The target is a bacterial TatD family hydrolase, possibly a single domain of it. The site is a patch of helices and loops, and the binder is a nanobody, numbered sequentially along its chain.

Target: MERVLELADEYEQLYATIGWHPTEAGTYTDEVEAYLLEKLKHPKVVALGEIGLDYHWMTAPKEVQELVFRRQIQLSKDLNLPFVVHTRDALEDTYEIIK

Starting nanobody: QVQLQESGGGLVQAGGSLRLSCAVSGSDFYLAISDWYRQAPGKQRELVASLFFEDYTNYADSVKGRFTITRDNAKNTVYLQMNSLKPEDTAVYYCHAKMNLEDNFYDHFDYWGQGTQVTVSS

Predicted structure:
Amino acid sequence: MERVLELADEYEQLYATIGWHPTEAGTYTDEVEAYLLEKLKHPKVVALGEIGLDYHWMTAPKEVQELVFRRQIQLSKDLNLPFVVHTRDALEDTYEIIK
Amino acid sequence: QVQLQESGGGLVQAGGSLRLSCAVSGSDFYLAISDWYRQAPGKQRELVASLFFEDYTNYADSVKGRFTITRDNAKNTVYLQMNSLKPEDTAVYYCHAKMNLEDNFYDHFDYWGQGTQVTVSS
């Protein structure tokens, strides 16, 4: 994350997306969320992503993934940023959350 | 350096209770996942309980309704309350944490305690 932002600052044509991937949902905390909120305000960050659900690897329980996805959707709304969706084996639940 | 120290193990009769504690010490960390694992003689280490963001919990089927994982953030301590203990619960119990260091949110580090013996007599 920090390296991506460093590159975006260094090169005029580079822009970044920042997000907490569903395969990492188990490591999401309030402190991670505060950090994301700070970094998403960076002028070269254009979207929140990739975020969503991954039921193939299931590295965290479905309920935790859904919570983290909804929290990041709320960040997207609060910052008026688009988000980029990752979904794997979870299409119906993904649709129900983003609709 | 981050260290995990379990305590609270011992010998208990079937039907009894124990509370295991896992004190997490060190500087500049954020706990992401807190787990308890156990390993009985001749068996592989198995996940017993996990604590996630917003106090979501997950338990092995064999302990649901009997074991409860909790955390005291002020003390940086994770607990496993074990009720209605059975001889099958006899094992070495390990605390495991996955955490971020305060200055590095990209990398997560896995830490294990040394283990505490729980023995349940019939």
């Amino acid at each position: 994350m920090e390296r991506v932002l460093e590159l975006a600052d260094e090169y005029e044509q580079l822009y970044a997306t920042i997000g907490w991937h569903p395969t990492e949902a188990g490591t999401y905390t309030d402190e991670v969320e505060a950090y994301l909120l700070e970094k998403l305000k960076h002028p070269k960050v254009v979207a929140l992503g990739e975020i969503g659900l991954d039921y193939h690897w299931m590295t965290a329980p479905k309920e935790v993934q859904e919570l983290v996805f909804r929290r990041q959707i709320q960040l997207s709304k609060d910052l008026n940023l688009p988000f980029v969706v990752h979904t794997r084996d979870a299409l119906e639940d993904t649709y129900e959350i983003i609709k | 350096q981050v260290q995990l120290q379990e305590s609270g193990g011992g010998l208990v009769q079937a039907g009894g209770s124990l509370r295991l504690s896992c004190a997490v010490s060190g500087s500049d960390f954020y706990l992401a996942i807190s787990d308890w694992y156990r390993q009985a003689p001749g068996k592989q280490r198995e996940l017993v309980a996990s604590l996630f963001f917003e106090d979501y919990t997950n338990y092995a089927d064999s302990v649901k309704g009997r074991f409860t994982i909790t955390r005291d953030n002020a003390k940086n301590t994770v607990y496993l309350q074990m009720n209605s203990l059975k001889p099958e619960d006899t094992a070495v119990y390990y605390c495991h944490a996955k955490m971020n260091l305060e200055d590095n949110f990209y990398d997560h580090f896995d830490y294990w305690g040394q283990g505490t013996q729980v023995t349940v007599s019939s």

All structures and outcomes here are computed, and no binding has been measured. Each round tests binder replacements against the best design so far, called the parent sequence.

## Round 1

Q: What does F53P/N100L/H108S do to affinity?

A: It lowers predicted affinity. Neither this variant nor the start docks convincingly, so the comparison is uncertain.

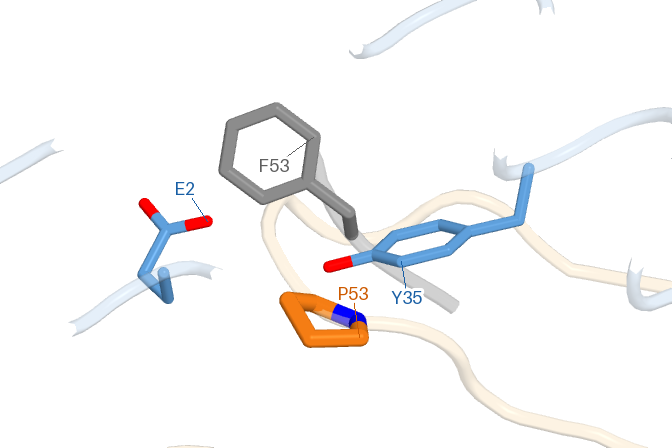
F53P near target Glu2 and Tyr35, with the old binder overlaid on the new pose (old side chain gray, new orange, target blue). The close-ups each come from a single predicted structure, whose polar contacts are dashed; the text goes by what most predictions agree on, which may be fewer bonds.

## Round 2

Q: Is I33Q/F53T/K98S an upgrade or a downgrade?

A: A predicted downgrade. Polar side chains enter all three CDRs, but no reliable pose explains the result.

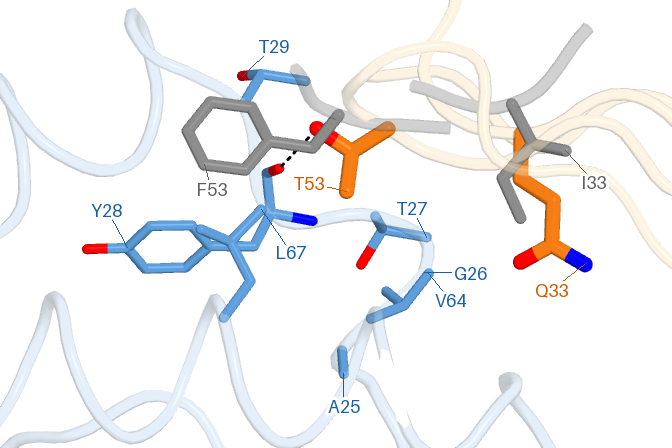
F53T/I33Q with target Ala25 to Thr29, Val64 and Leu67.

## Round 3

Q: Would F52L/E54K/Y106F make a stronger or weaker candidate?

A: Weaker, the prediction suggests. CDR2 loses a ring and reverses a charge, and CDR3 loses a hydroxyl, but placement remains uncertain. The start stays the parent sequence.

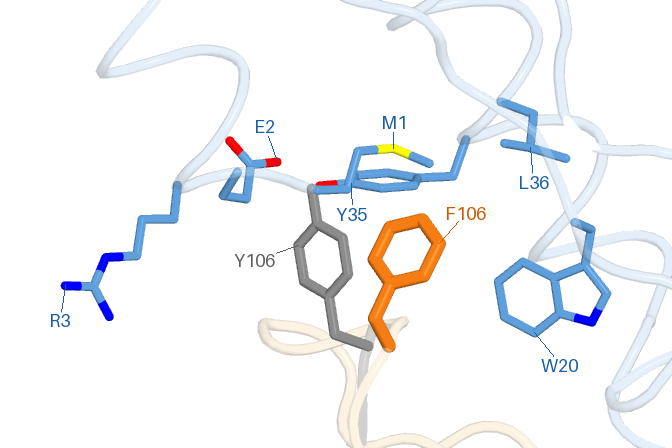
Y106F near target Met1, Trp20 and Tyr35.

## Round 4

Q: Does Y30V/M99L/E102R cost us any binding?

A: No, it gains predicted binding and becomes the parent sequence. A credible pose appears, with Val30 in CDR1 against target Thr29 and Glu31. In CDR3, Arg102 grazes that glutamate and Leu99 has no lasting contact. Removing an acid near Glu31 may help, though no replacement is isolated.

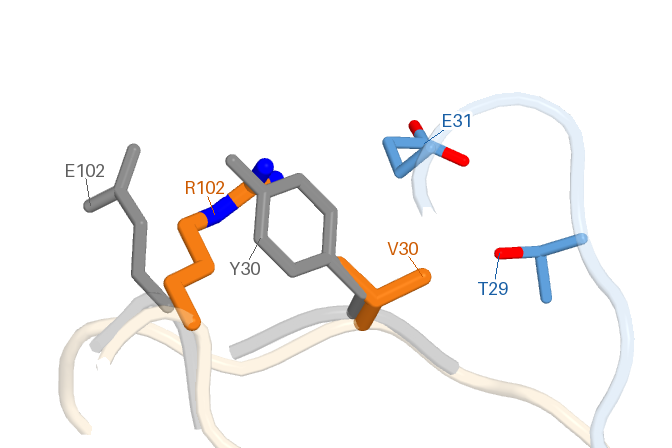
Y30V/E102R with target Thr29 and Glu31.

## Round 5

Q: What does I33V/F53I do to affinity?

A: Predicted affinity holds steady, and the parent sequence stays. Val33 meets target Gly26 as isoleucine does. Ile53 keeps target Tyr28 and Thr29 but lacks the ring's reach to Asp30, Leu67 and Arg71. Binder Glu54 no longer crowds target Asp30 with like charge, perhaps compensating.

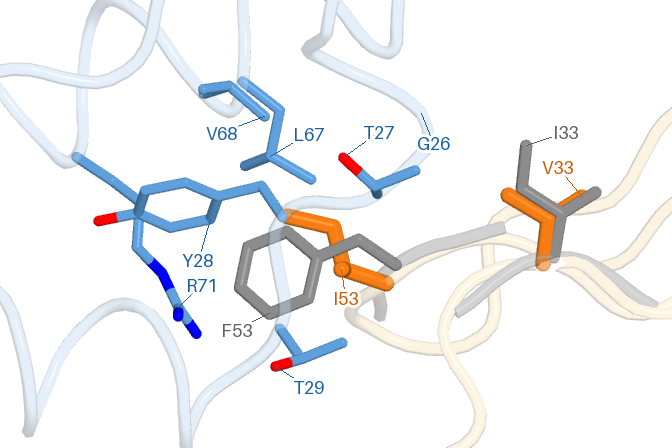
F53I/I33V with target Gly26 to Thr29, Leu67 and Arg71.

## Round 6

Q: Is I33N/N100L an upgrade or a downgrade?

A: A predicted upgrade, carried forward. Position 100 trades a hydrogen bond to the target's Thr27 backbone for contact with Trp20, a nonpolar surface that plausibly suits leucine. Asn33 only skims target Gly26. Binder Val30 leaves target Thr29 and binder His108 loses its bond to Glu24, so the contacts explain the gain incompletely.

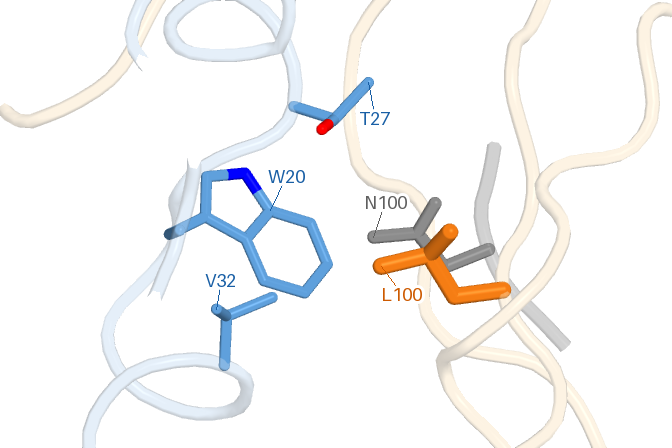
N100L with target Trp20, Thr27 and Val32.

## Round 7

Q: Would Y56F/L100I/F105Y make a stronger or weaker candidate?

A: Weaker, as modelled. Phe56 keeps its neighbours but lacks the hydroxyl that bonds to target Glu63, and Tyr105 loses target Glu31. These losses may outweigh Ile100 reaching target Thr27 and the return of both Val30 and His108 contacts.

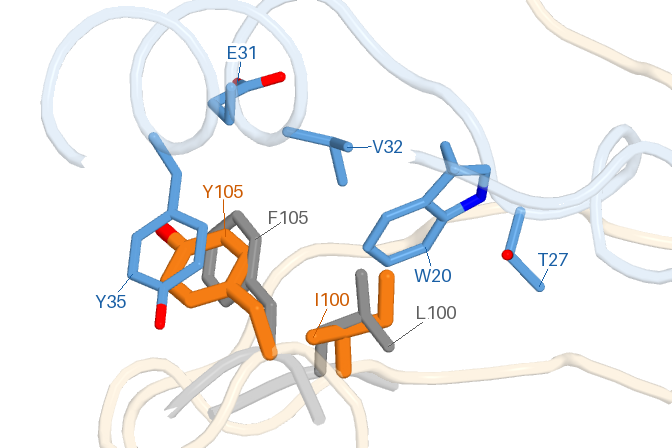
F105Y/L100I with target Trp20, Thr27, Glu31, Val32 and Tyr35.

## Round 8

Q: Does F52A/K98D cost us any binding?

A: Yes, a large predicted loss, and the pose becomes unreliable. Alanine probably cannot fill Phe52's place against target Gly26, Pro61 and Val64. Aspartate also shortens Lys98, which lies on target Thr27, and reverses its charge near an acid-rich surface.

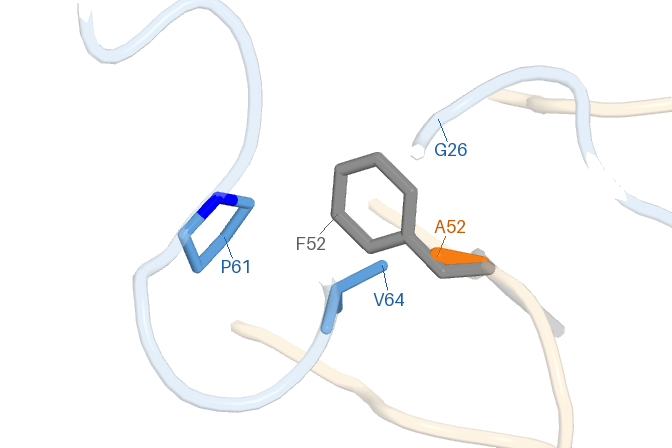
F52A with target Gly26, Pro61 and Val64.

## Round 9

Q: What does V30R/F53G/Y56I do to affinity?

A: Predicted affinity falls sharply, leaving no dependable pose. CDR2 loses the Phe53 ring and Tyr56's ring and hydrogen bond, while long arginine replaces valine beside target Glu31. Any of these could be responsible.

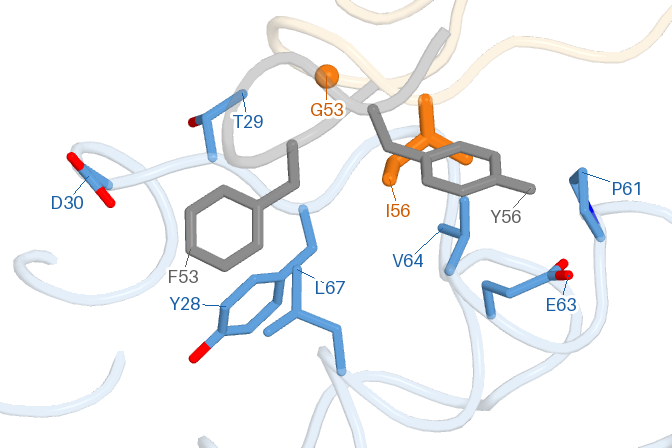
F53G/Y56I with target Tyr28 to Asp30, Pro61, Glu63, Val64 and Leu67.

## Round 10

Q: Is V30I/F53P an upgrade or a downgrade?

A: A steep predicted downgrade, without convincing docking. Ile30 adds just one carbon beside target Glu31. Proline is the more drastic replacement, restricting the backbone and removing a ring that spans target Tyr28 to Arg71.

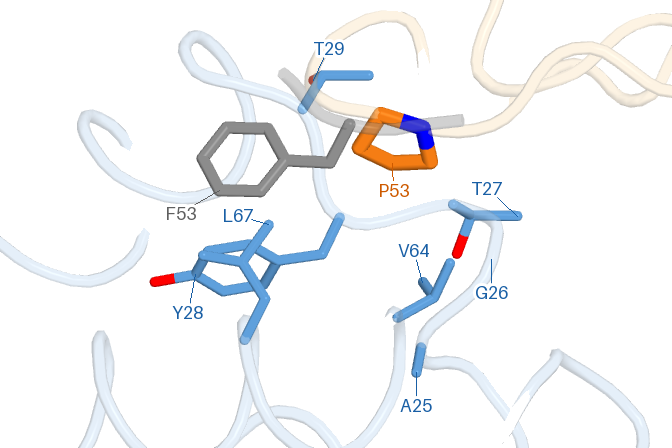
F53P with target Ala25 to Thr29, Val64 and Leu67.

## Round 11

Q: Would F53P/R102K/N104D make a stronger or weaker candidate?

A: Far weaker in the prediction, again without a trustworthy pose. Arg102 has no stable contact to lose, and Asn104 only brushes target Glu2 and Tyr35. Proline, shared with round 10, seems poorly tolerated in this parent sequence.

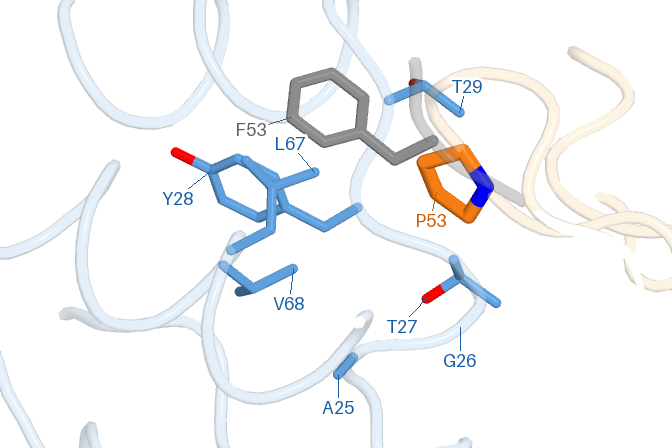
F53P with target Ala25 to Thr29, Leu67 and Val68.

## Round 12

Q: Does A32L/D103N cost us any binding?

A: Yes, predicted binding drops heavily and placement becomes uncertain. Ala32 sits against target Thr27, where leucine may not fit. Asp103 only grazes target Glu2 and Tyr35, though its role cannot be excluded.

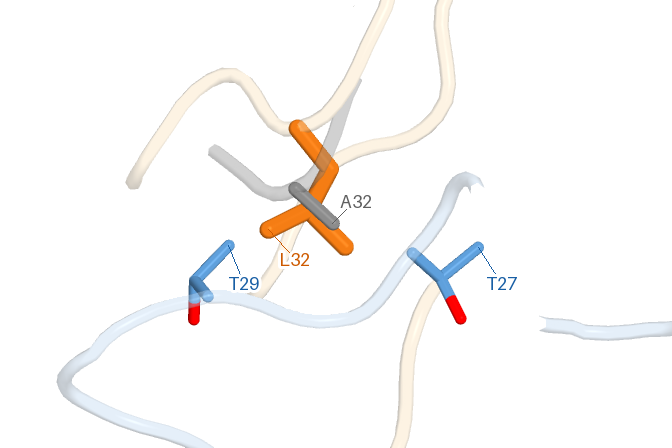
A32L with target Thr27 and Thr29.

## Round 13

Q: What does R102Q/N104D do to affinity?

A: Nothing meaningful is predicted, so the parent sequence stays. Gln102, like arginine, holds no steady contact. Asp104 gains a hydrogen bond to target Tyr35 and binder His108 to Glu24, perhaps offset by binder Leu100 leaving target Trp20.

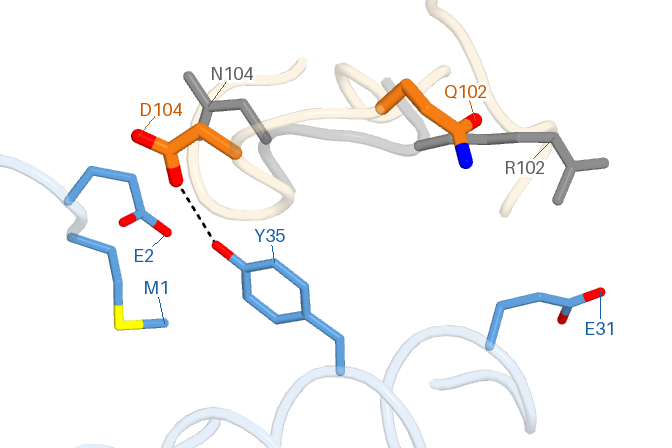
N104D/R102Q with target Met1, Glu2, Glu31 and Tyr35.

## Round 14

Q: Is E54L/F105L an upgrade or a downgrade?

A: A predicted upgrade, and the new parent sequence. Leu54 gives up a salt bridge to target Arg71 but stays on Leu67, plausibly a better partner for a nonpolar side chain. Leu105 keeps target Val32 and Tyr35 while dropping Trp20 and Glu31, and binder Leu100 gains target Thr27.

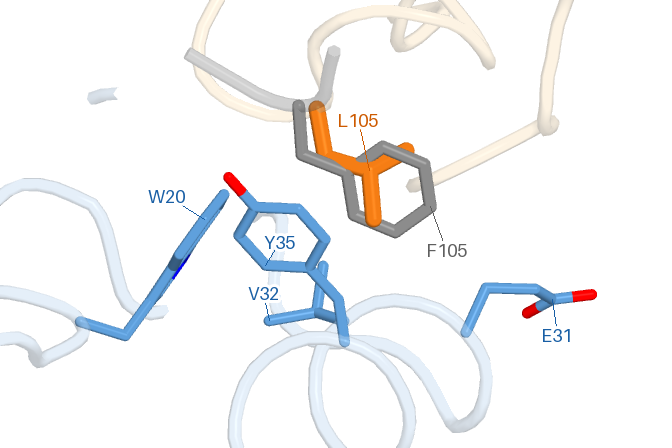
F105L with target Trp20, Glu31, Val32 and Tyr35.

## Round 15

Q: Would L31I/F53P/N58I make a stronger or weaker candidate?

A: Stronger, as modelled, and it is kept. Pro53 settles on target Gly26, Thr27 and Tyr28, while binder Leu54 extends to target Val68 and Arg71. Ile31 and Ile58 remain peripheral, and binder Phe52, Lys98 and Tyr106 each shed a contact. Leu54, absent in rounds 10 and 11, may let proline work by covering the helix that Phe53 vacates.

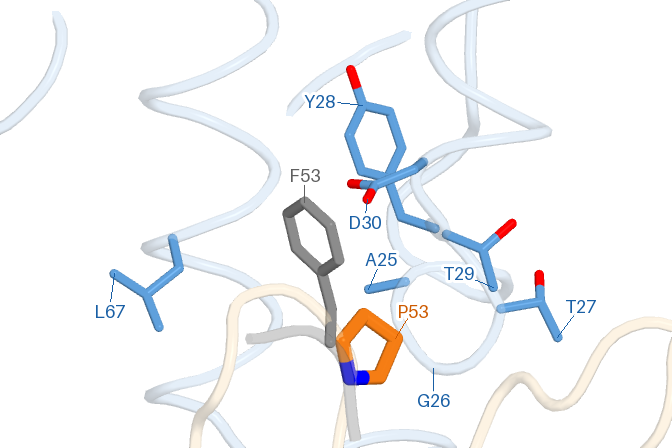
F53P with target Ala25 to Asp30 and Leu67.

## Round 16

Q: Does F52Y/L101R cost us any binding?

A: No, predicted binding improves, and both are kept. Tyr52 retains the ring contacts with target Pro61 and Val64, and position 101 stays unengaged. Binder Asn33 gains a hydrogen bond to the target's Gly26 backbone, which may help, while Leu54 loses target Arg71.

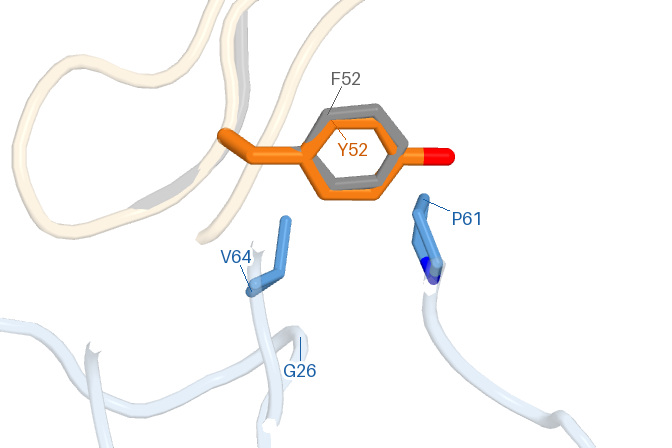
F52Y with target Gly26, Pro61 and Val64.

## Round 17

Q: What does Y56K/R102P/L105W do to affinity?

A: It lowers predicted affinity. Lys56 loses the tyrosine's contact with target Leu67, Pro102 forfeits the salt bridge arginine now makes with target Glu31, and Trp105 finds no new partners. Asn33's hydrogen bond also goes, and extra CDR2 packing on the target loop apparently cannot compensate.

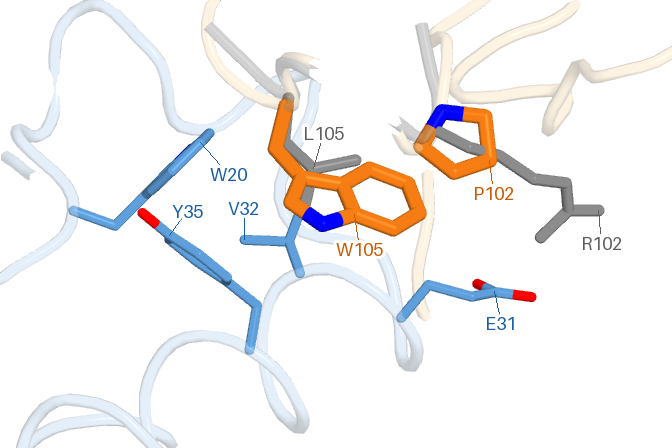
L105W/R102P with target Trp20, Glu31, Val32 and Tyr35.

## What the target wants

The best design comes from round 16, with a confidently modelled interface and far better predicted binding than the start.

Final nanobody: QVQLQESGGGLVQAGGSLRLSCAVSGSDFVIANSDWYRQAPGKQRELVASLYPLDYTIYADSVKGRFTITRDNAKNTVYLQMNSLKPEDTAVYYCHAKLLRRDNLYDHFDYWGQGTQVTVSS

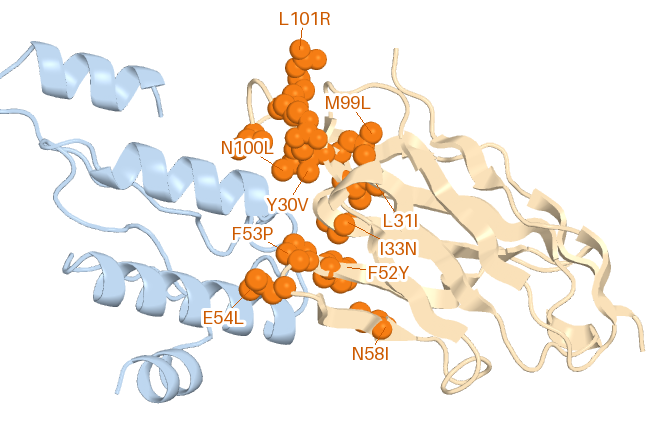
The final complex, target pale blue and binder pale orange, with side chains that differ from the start as orange spheres.

The predictions favor a close fit around the target's Gly26 to Thr29 loop. The binder supplies compact Val30, Ala32 and Pro53, a backbone hydrogen bond from Asn33, and Lys98, Leu100 and His108 against Thr27, with the histidine also bonding to target Glu24.

Along the target's Pro61 to Val68 stretch, they favor aromatic rings at binder positions 52 and 56 and leucine at 54. Around target Val32 and Tyr35, binder Leu105 and Tyr106 provide hydrophobic cover, while Arg102 pairs with target Glu31.

They lean against bulk at binder position 32, shrinking 52, an acid at 98, replacing Tyr56, and proline at 53 alongside Glu54. Each warning is an inference, since these replacements always come with others.